# Designing a nanobody against a bacterial carbonic anhydrase

The target, a bacterial carbonic anhydrase: MSHGKFASLITCMDGRVQNAGNEFMKKTFNVDYVDVITEPGPNKILSENNLNAIVDNIYKRVDVSVFSHGSDVIAVAGHYDCAGNPVNKETQDIQTANAAKLIKAKFPDKKVIGLWIDKDFKTAEIIYTAE

The starting binder, a nanobody (VHH): QVQLVESGGGLVRTGGSLRLSCAASGSSYSILAMKWYRQAPGLQREWIATIYLKGRVSYASSVEGRFTGSRENEETVYLYLNNLEPEDTAVYYCEVRVMGSAADYWGQGTQVTVSS

Folding the sequences together gives this model.
């Protein structure tokens, strides 16, 4: 059993965004730890809503964060200059919002947000909050 | 495969109460949580409660204060429906989340009908 408060962050594996995502989650939600779940461009991967092994594995790791660590907040992030999702911010924000909606359907009692990590790789903003 | 059986539905008058139960069977896998949903005719399925194995219960705002969830054991949960209103008329479904699977397991549903 883990002690302390956790949040879950689904973000790109890109090393440039890790600090920004982590610090945003810790400060914004007053948590001690952030469970980081990565893929190349996970906002795109999840927004496609495919039944495949990668998607299954993402959700299994979110299950550990939620049910074993007690996370009550789940974020999915897009970011500037993503090799795994090489589209503009406007398109990424749509994908991120769609991914957040799908996550919310699986975790309806959790706060689920979409983030954008900007071109400075330091600034993160909430672009969507799932209802 | 996990099998879920809901029970306890029925016809009640406005202001009445019911207890729904959901029993999971056929699983040797860890059950992470059991959830309640409902679906009224012509509407989308609505989440109403999540019951965690450690006893925490989360509620949708539409039912908080009137519905109470509890667990009997790892495989059986209850949903107490109090102060029922006609808009609570729906088929109530149980869903289970199982460790190591992203698949959703659903029961057949139990009908709740609230009359004036």
């Amino acid at each position: 059993m883990s002690h302390g408060k956790f949040a879950s962050l689904i973000t790109c594996m890109d090393g440039r965004v890790q600090n920004a995502g982590n610090e945003f989650m810790k400060k914004t939600f007053n948590v001690d730890y952030v469970d980081v779940i990565t893929e190349p461009g996970p906002n795109k991967i999840l927004s496609e809503n495919n039944l495949n092994a990668i998607v299954d594995n993402i959700y299994k790791r979110v299950d550990v964060s939620v049910f074993s660590h007690g996370s009550d907040v789940i974020a999915v992030a897009g970011h500037y200059d993503c090799a795994g999702n090489p589209v503009n911010k406007e398109t990424q924000d749509i994908q991120t919002a769609n991914a957040a909606k799908l996550i919310k359907a699986k975790f309806p009692d959790k706060k689920v947000i979409g983030l954008w990590i900007d071109k400075d790789f330091k600034t993160a903003e909430i672009i969507y909050t799932a209802e | 495969q996990v099998q879920l059986v809901e029970s306890g539905g029925g016809l009640v008058r406005t202001g009445g109460s019911l207890r729904l139960s959901c029993a999971a069977s056929g699983s040797s896998y860890s059950i992470l949580a059991m959830k309640w949903y409902r679906q009224a005719p012509g509407l989308q399925r609505e989440w109403i409660a999540t019951i965690y194995l450690k006893g925490r219960v989360s509620y949708a705002s539409s039912v908080e204060g009137r519905f109470t969830g509890s667990r009997e054991n790892e495989e059986t949960v209850y949903l107490y429906l109090n102060n029922l209103e006609p808009e609570d008329t729906a088929v109530y479904y149980c869903e289970v989340r199982v460790m190591g699977s992203a698949a959703d397991y659903w029961g057949q549903g139990t009908q709740v009908t609230v009359s004036s």

The site on the target combines helical residues (V55, D56, Y59, K60, D63, V64, F67, A105 and K106) with loop residues (L51 and F107 through K110). It offers acidic, basic and aromatic side chains close together. The starting nanobody meets it with all three of its variable loops, CDR1, CDR2 and CDR3, and with W47 from its framework. Residues are numbered sequentially along each chain, without an antibody numbering scheme.

All structures and binding outcomes here come from computer prediction, and none has been measured. Each design adds a binder mutation to the parent sequence, meaning the best design so far, and is compared with it.

## S101K

What happens to predicted affinity for the target when S101K is introduced into CDR3?

Result: Predicted affinity rises sharply.

The serine only grazes the target's K60 and D63, and the lysine just as lightly brushes D56 and Y59. The clearer changes lie elsewhere. Binder K35 now packs against target P108, binder Y37 hydrogen-bonds to the backbone of target A105, and the backbone of binder G100 bonds to target D63. Meanwhile, binder Y52 loses its hydrogen bond to target K110, and binder A102 stops packing against target D56.

A positive charge near acidic D56 may help, as may the resettled interface, but the lysine's own contacts do not explain so large a gain. S101K is carried forward.

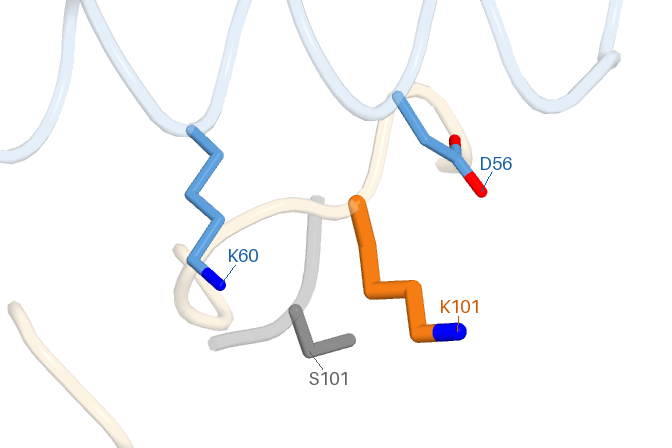
S101K beside target D56 and K60, with the old side chain in gray, the new one in orange and target residues in blue. Only one of the repeated predictions is pictured each time, with dashes for its possible hydrogen bonds; the text goes by what most predictions agree on, which may be fewer bonds.

## D104Q

What is the predicted verdict on D104Q in CDR3: tighter, looser or the same binding?

Result: Much looser, by prediction.

In the parent, binder D104 forms a salt bridge with target K106. Glutamine can make hydrogen bonds but has no charge to pair with a lysine, and this design has no reliable docked pose. The charge pair probably helps anchor CDR3 in this parent sequence, which stays as it is.

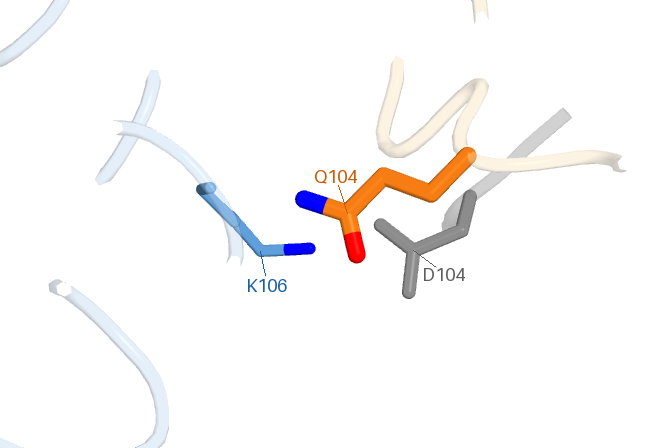
D104Q laid over the parent's pose, near target K106.

## S58K

Is S58K in CDR2 predicted to be a gain-of-affinity mutation?

Result: No, it greatly reduces predicted affinity.

Binder S58 sits against target D109 and hydrogen-bonds to it. A lysine facing an aspartate sounds attractive, yet no trustworthy complex emerges. The long side chain may not fit where serine makes a close bond, and it could bring positive charge toward target K110. The serine stays.

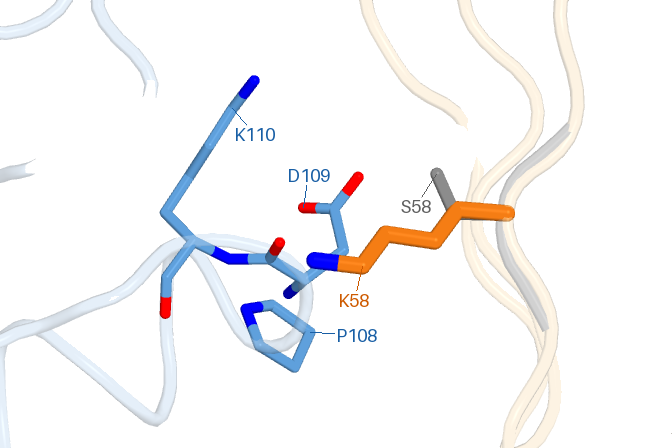
S58K laid over the parent's pose, with target P108, D109 and K110.

## M99F

How does predicted affinity respond when M99F is introduced into CDR3?

Result: Predicted affinity holds about steady.

Binder M99 rests on target D63, while phenylalanine spreads across K60, D63 and V64. Two of these three are charged, so the ring may find too little nonpolar surface to profit from its wider reach. The parent sequence keeps methionine.

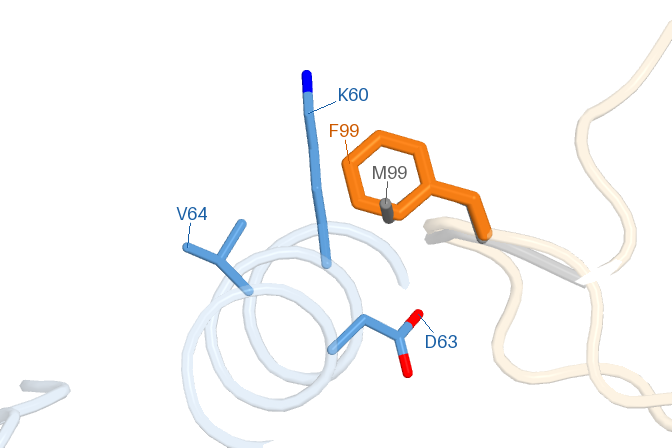
M99F with target K60, D63 and V64.

## Y52K

Does Y52K in CDR2 make predicted binding tighter, looser or the same?

Result: About the same, as modelled.

Binder Y52 packs against target F67 and D109 and hydrogen-bonds to D109. Lysine keeps the F67 contact, plausibly through its hydrocarbon stem, but gives up D109 and places its charge near target K110. At the same time, binder R56 is no longer close to K110, so one like-charge encounter replaces another. The tyrosine's hydrogen bond appears dispensable, but with nothing gained the mutation is left behind.

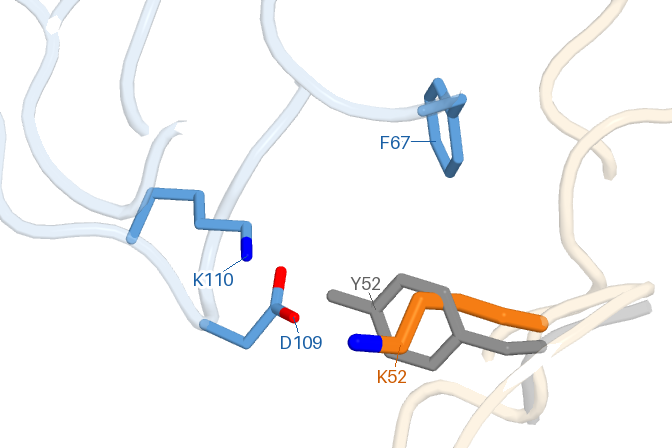
Y52K with target F67, D109 and K110.

## R97H

Does R97H in CDR3 count as a gain in predicted affinity?

Result: Yes, predicted affinity improves.

Binder R97 forms a salt bridge with target D63 and packs against F67, but its positive charge lies near target K106. Histidine keeps the F67 contact and holds D63 with a hydrogen bond. It also packs against K106 and F107 and bonds to the K106 backbone. Nearby, binder K101 gains a backbone hydrogen bond to target K106, while binder A102 loses its own and stops packing against target V55.

A compact, mostly neutral ring seems to suit a spot bordered by both charges and two phenylalanines. The parent sequence becomes R97H/S101K.

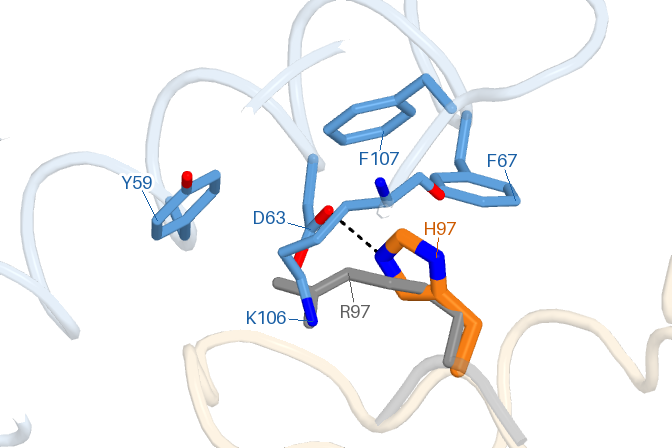
R97H among target Y59, D63, F67, K106 and F107.

## H97K

What happens to predicted affinity when H97K is introduced at the same position?

Result: Predicted affinity falls steeply.

No dependable pose is found. Lysine returns a positive charge to the neighborhood of target K106 and removes the ring that lies against F67 and F107. Charge alone is unlikely to be the whole reason, since arginine supports a docked complex here. Lysine also lacks the flat group with several hydrogen-bonding atoms that arginine and histidine share. H97 stays.

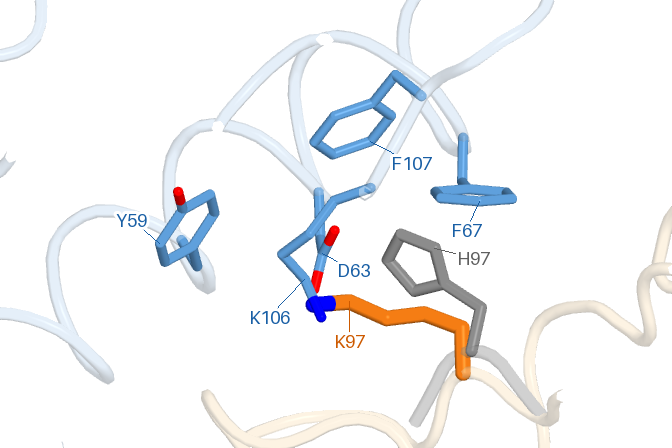
H97K laid over the parent's pose, among target Y59, D63, F67, K106 and F107.

## M99F with H97 in place

What is the predicted verdict on M99F in the R97H/S101K parent: tighter, looser or the same?

Result: Predicted binding is about the same.

Binder M99 now touches both K60 and D63 on the target, and phenylalanine adds only V64. In both backgrounds, then, extra contact along this largely charged helix face brings no clear benefit. Methionine remains.

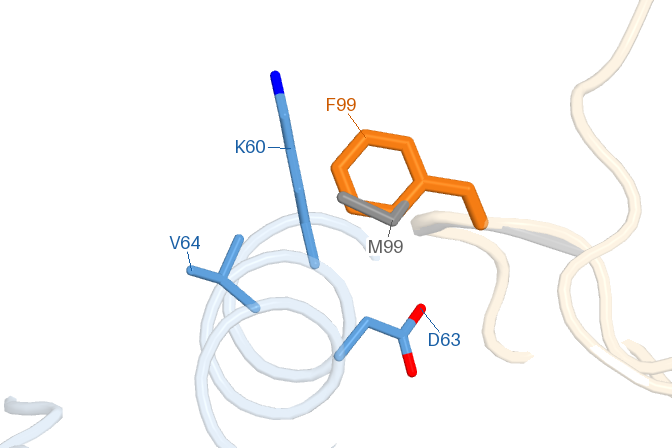
M99F beside target K60, D63 and V64.

## L53R

Is L53R in CDR2 expected to raise affinity?

Result: No, predicted affinity is essentially unchanged.

Neither leucine nor arginine makes a lasting contact with the target. That probably explains why a swap from nonpolar to charged matters so little: belonging to a CDR does not put a residue in the interface. The parent sequence is retained.

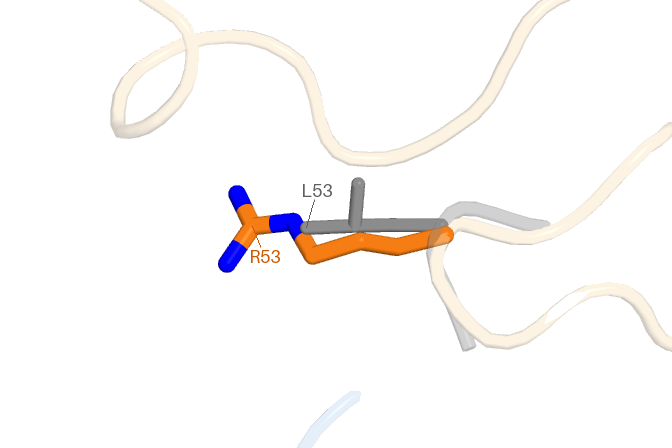
L53R, with no target residue near enough to be drawn.

## H97W

What does introducing H97W into CDR3 do to predicted affinity?

Result: Predicted affinity drops sharply.

Tryptophan offers a larger aromatic surface to target F67 and F107, but the design yields no convincing complex. Its double ring may be too bulky and rigid for the space, and its single ring nitrogen is unlikely to reproduce histidine's bonds to both D63 and the K106 backbone. Histidine is kept.

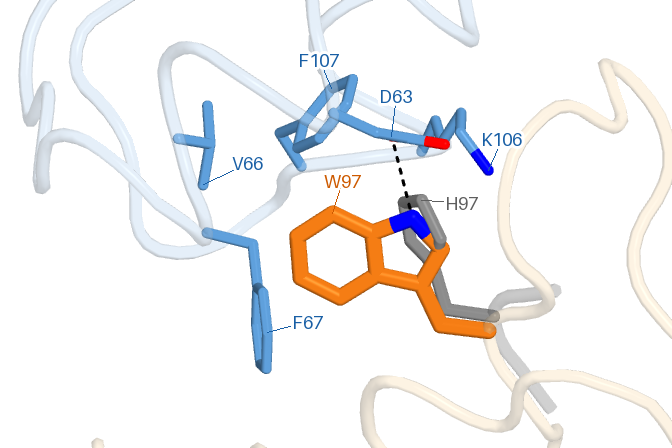
H97W among target D63, V66, F67, K106 and F107.

## K35E

Is binding with K35E, in CDR1, predicted to be tighter, looser or the same?

Result: Far looser, in the prediction.

Binder K35 hydrogen-bonds to the backbone of target K106 and packs against P108. With glutamate, the binder cannot be placed reliably. An acid might seem a good match for K106, but the existing bond is to the backbone, presumably its carbonyl oxygen. That oxygen needs a hydrogen-bond donor, which lysine supplies and charged glutamate cannot. K35 stays.

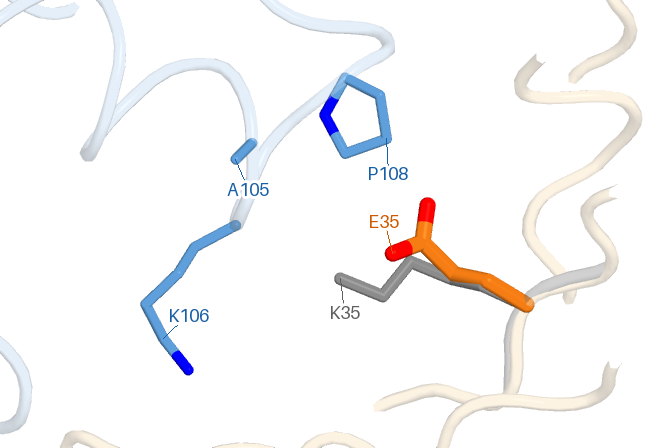
K35E laid over the parent's pose, with target A105, K106 and P108.

## K101L

Is K101L in CDR3 a gain-of-affinity mutation in the prediction?

Result: No, it lowers predicted affinity.

In this parent, binder K101 forms a salt bridge with target D56, and its backbone hydrogen-bonds to target K106. Leucine preserves the backbone bond and loses the salt bridge. The charge therefore looks like the useful feature, consistent with lysine also outperforming serine here. The parent sequence keeps K101.

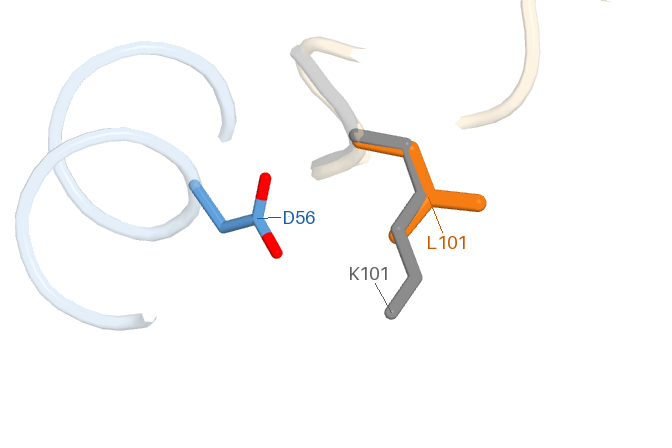
K101L beside target D56.

## T50A

What happens to computed affinity when T50A is introduced into CDR2?

Result: Computed affinity falls.

Binder T50 makes only glancing contact with target P108 and D109, and alanine makes no steady contact at all. So small a change in contacts does not fully explain the loss. Threonine may fill space beside the target loop or support neighboring binder side chains. It is retained.

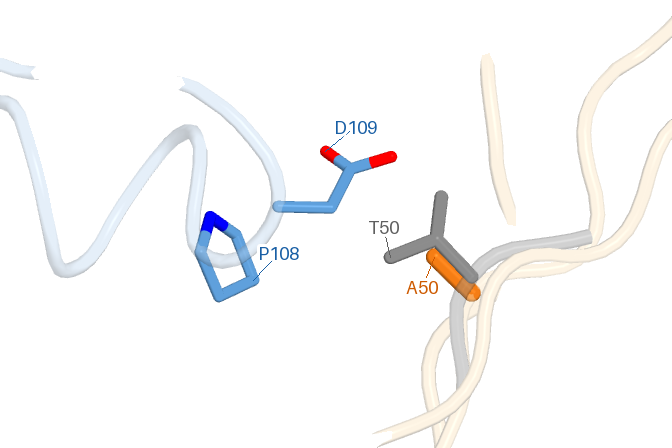
T50A near target P108 and D109.

## A102G

What is the predicted verdict on A102G in CDR3: tighter, looser or the same?

Result: Looser, as modelled.

Binder A102 packs against target Y59 and makes a backbone hydrogen bond to target D56. Glycine keeps the bond but loses the packing. Removing the methyl group probably costs a small nonpolar contact and may also make the loop floppier. Alanine stays.

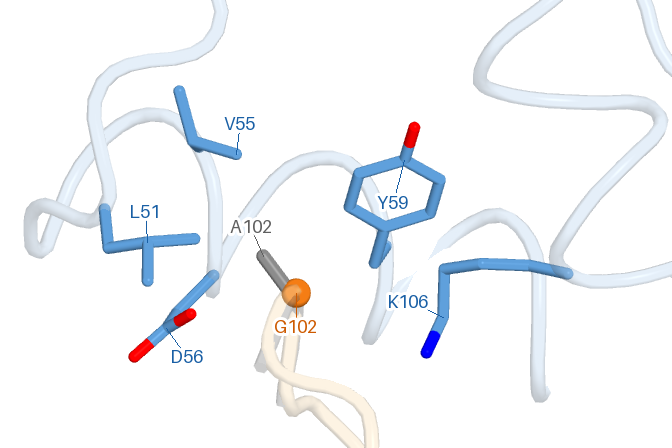
A102G with target L51, V55, D56, Y59 and K106.

## D104Q with H97 in place

Is D104Q predicted to be a gain-of-affinity mutation in the R97H/S101K parent?

Result: Yes, predicted affinity improves.

Binder D104 now scarcely touches target K106, so there is no salt bridge to lose. Glutamine, longer and able to donate a hydrogen bond, packs against target A105 and bonds to its backbone.

The same mutation causes a large predicted loss in the earlier parent, which differs only in having R97. Histidine at 97 appears to rearrange CDR3's contacts so that the aspartate is no longer needed. A mutation can thus be worth revisiting once its surroundings change. D104Q is carried forward.

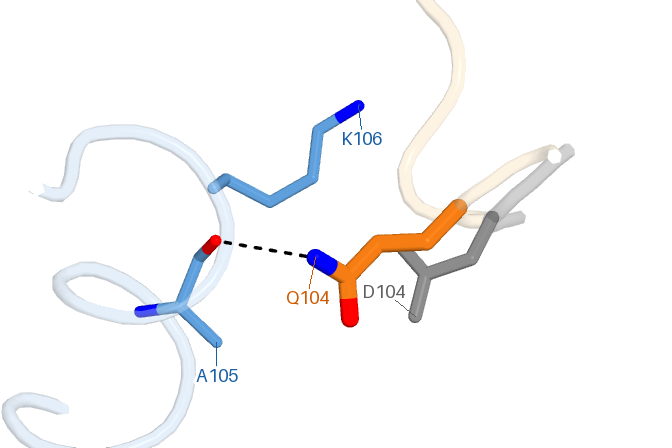
D104Q with target A105 and K106.

## The resulting design

The best design overall is R97H/S101K/D104Q: QVQLVESGGGLVRTGGSLRLSCAASGSSYSILAMKWYRQAPGLQREWIATIYLKGRVSYASSVEGRFTGSRENEETVYLYLNNLEPEDTAVYYCEVHVMGKAAQYWGQGTQVTVSS

All three mutations lie in CDR3. The design has a confidently modelled interface and is predicted to bind far better than the starting nanobody.

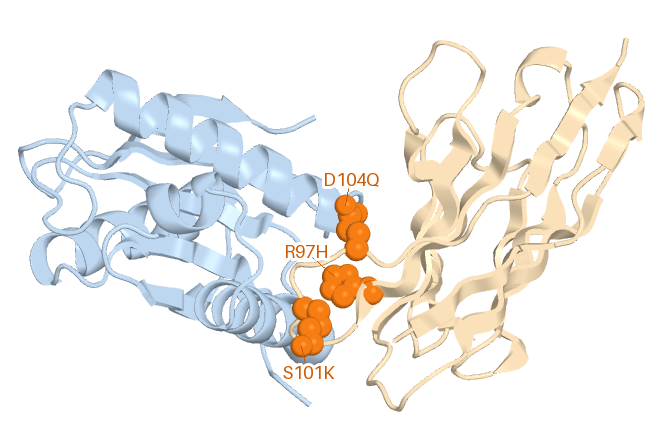
The whole final complex, with the target in pale blue, the binder in pale orange and side chains that differ from the start as orange spheres.

## What this target wants from a binder

The predictions favor a CDR3 that bridges the target's D56–F67 helix and its A105–F107 stretch. Binder position 97 does best with histidine, a compact ring that hydrogen-bonds to target D63 and the K106 backbone while packing against F67 and F107. Position 101 favors a positive charge facing target D56, and position 102 an alanine against target Y59. Position 104 favors glutamine reaching target A105 when H97 is present, but aspartate paired with target K106 when R97 is.

Outside CDR3, the predictions favor lysine at 35 as a donor to the target backbone, a small polar serine at 58 against target D109, and threonine over alanine at 50. Binder L32 and A33 cover target F67, and W47 lies on P108 and D109, though these three are untested. Positions 52, 53 and 99 tolerate the replacements tried without benefiting from them.

The changes to avoid, according to the predictions, are lysine or tryptophan at 97, glutamate at 35, lysine at 58, loss of the charge at 101, and trimming the side chains at 50 or 102. Opposite charges appear to pay off here only when the side chain fits and its partner is the charged group itself.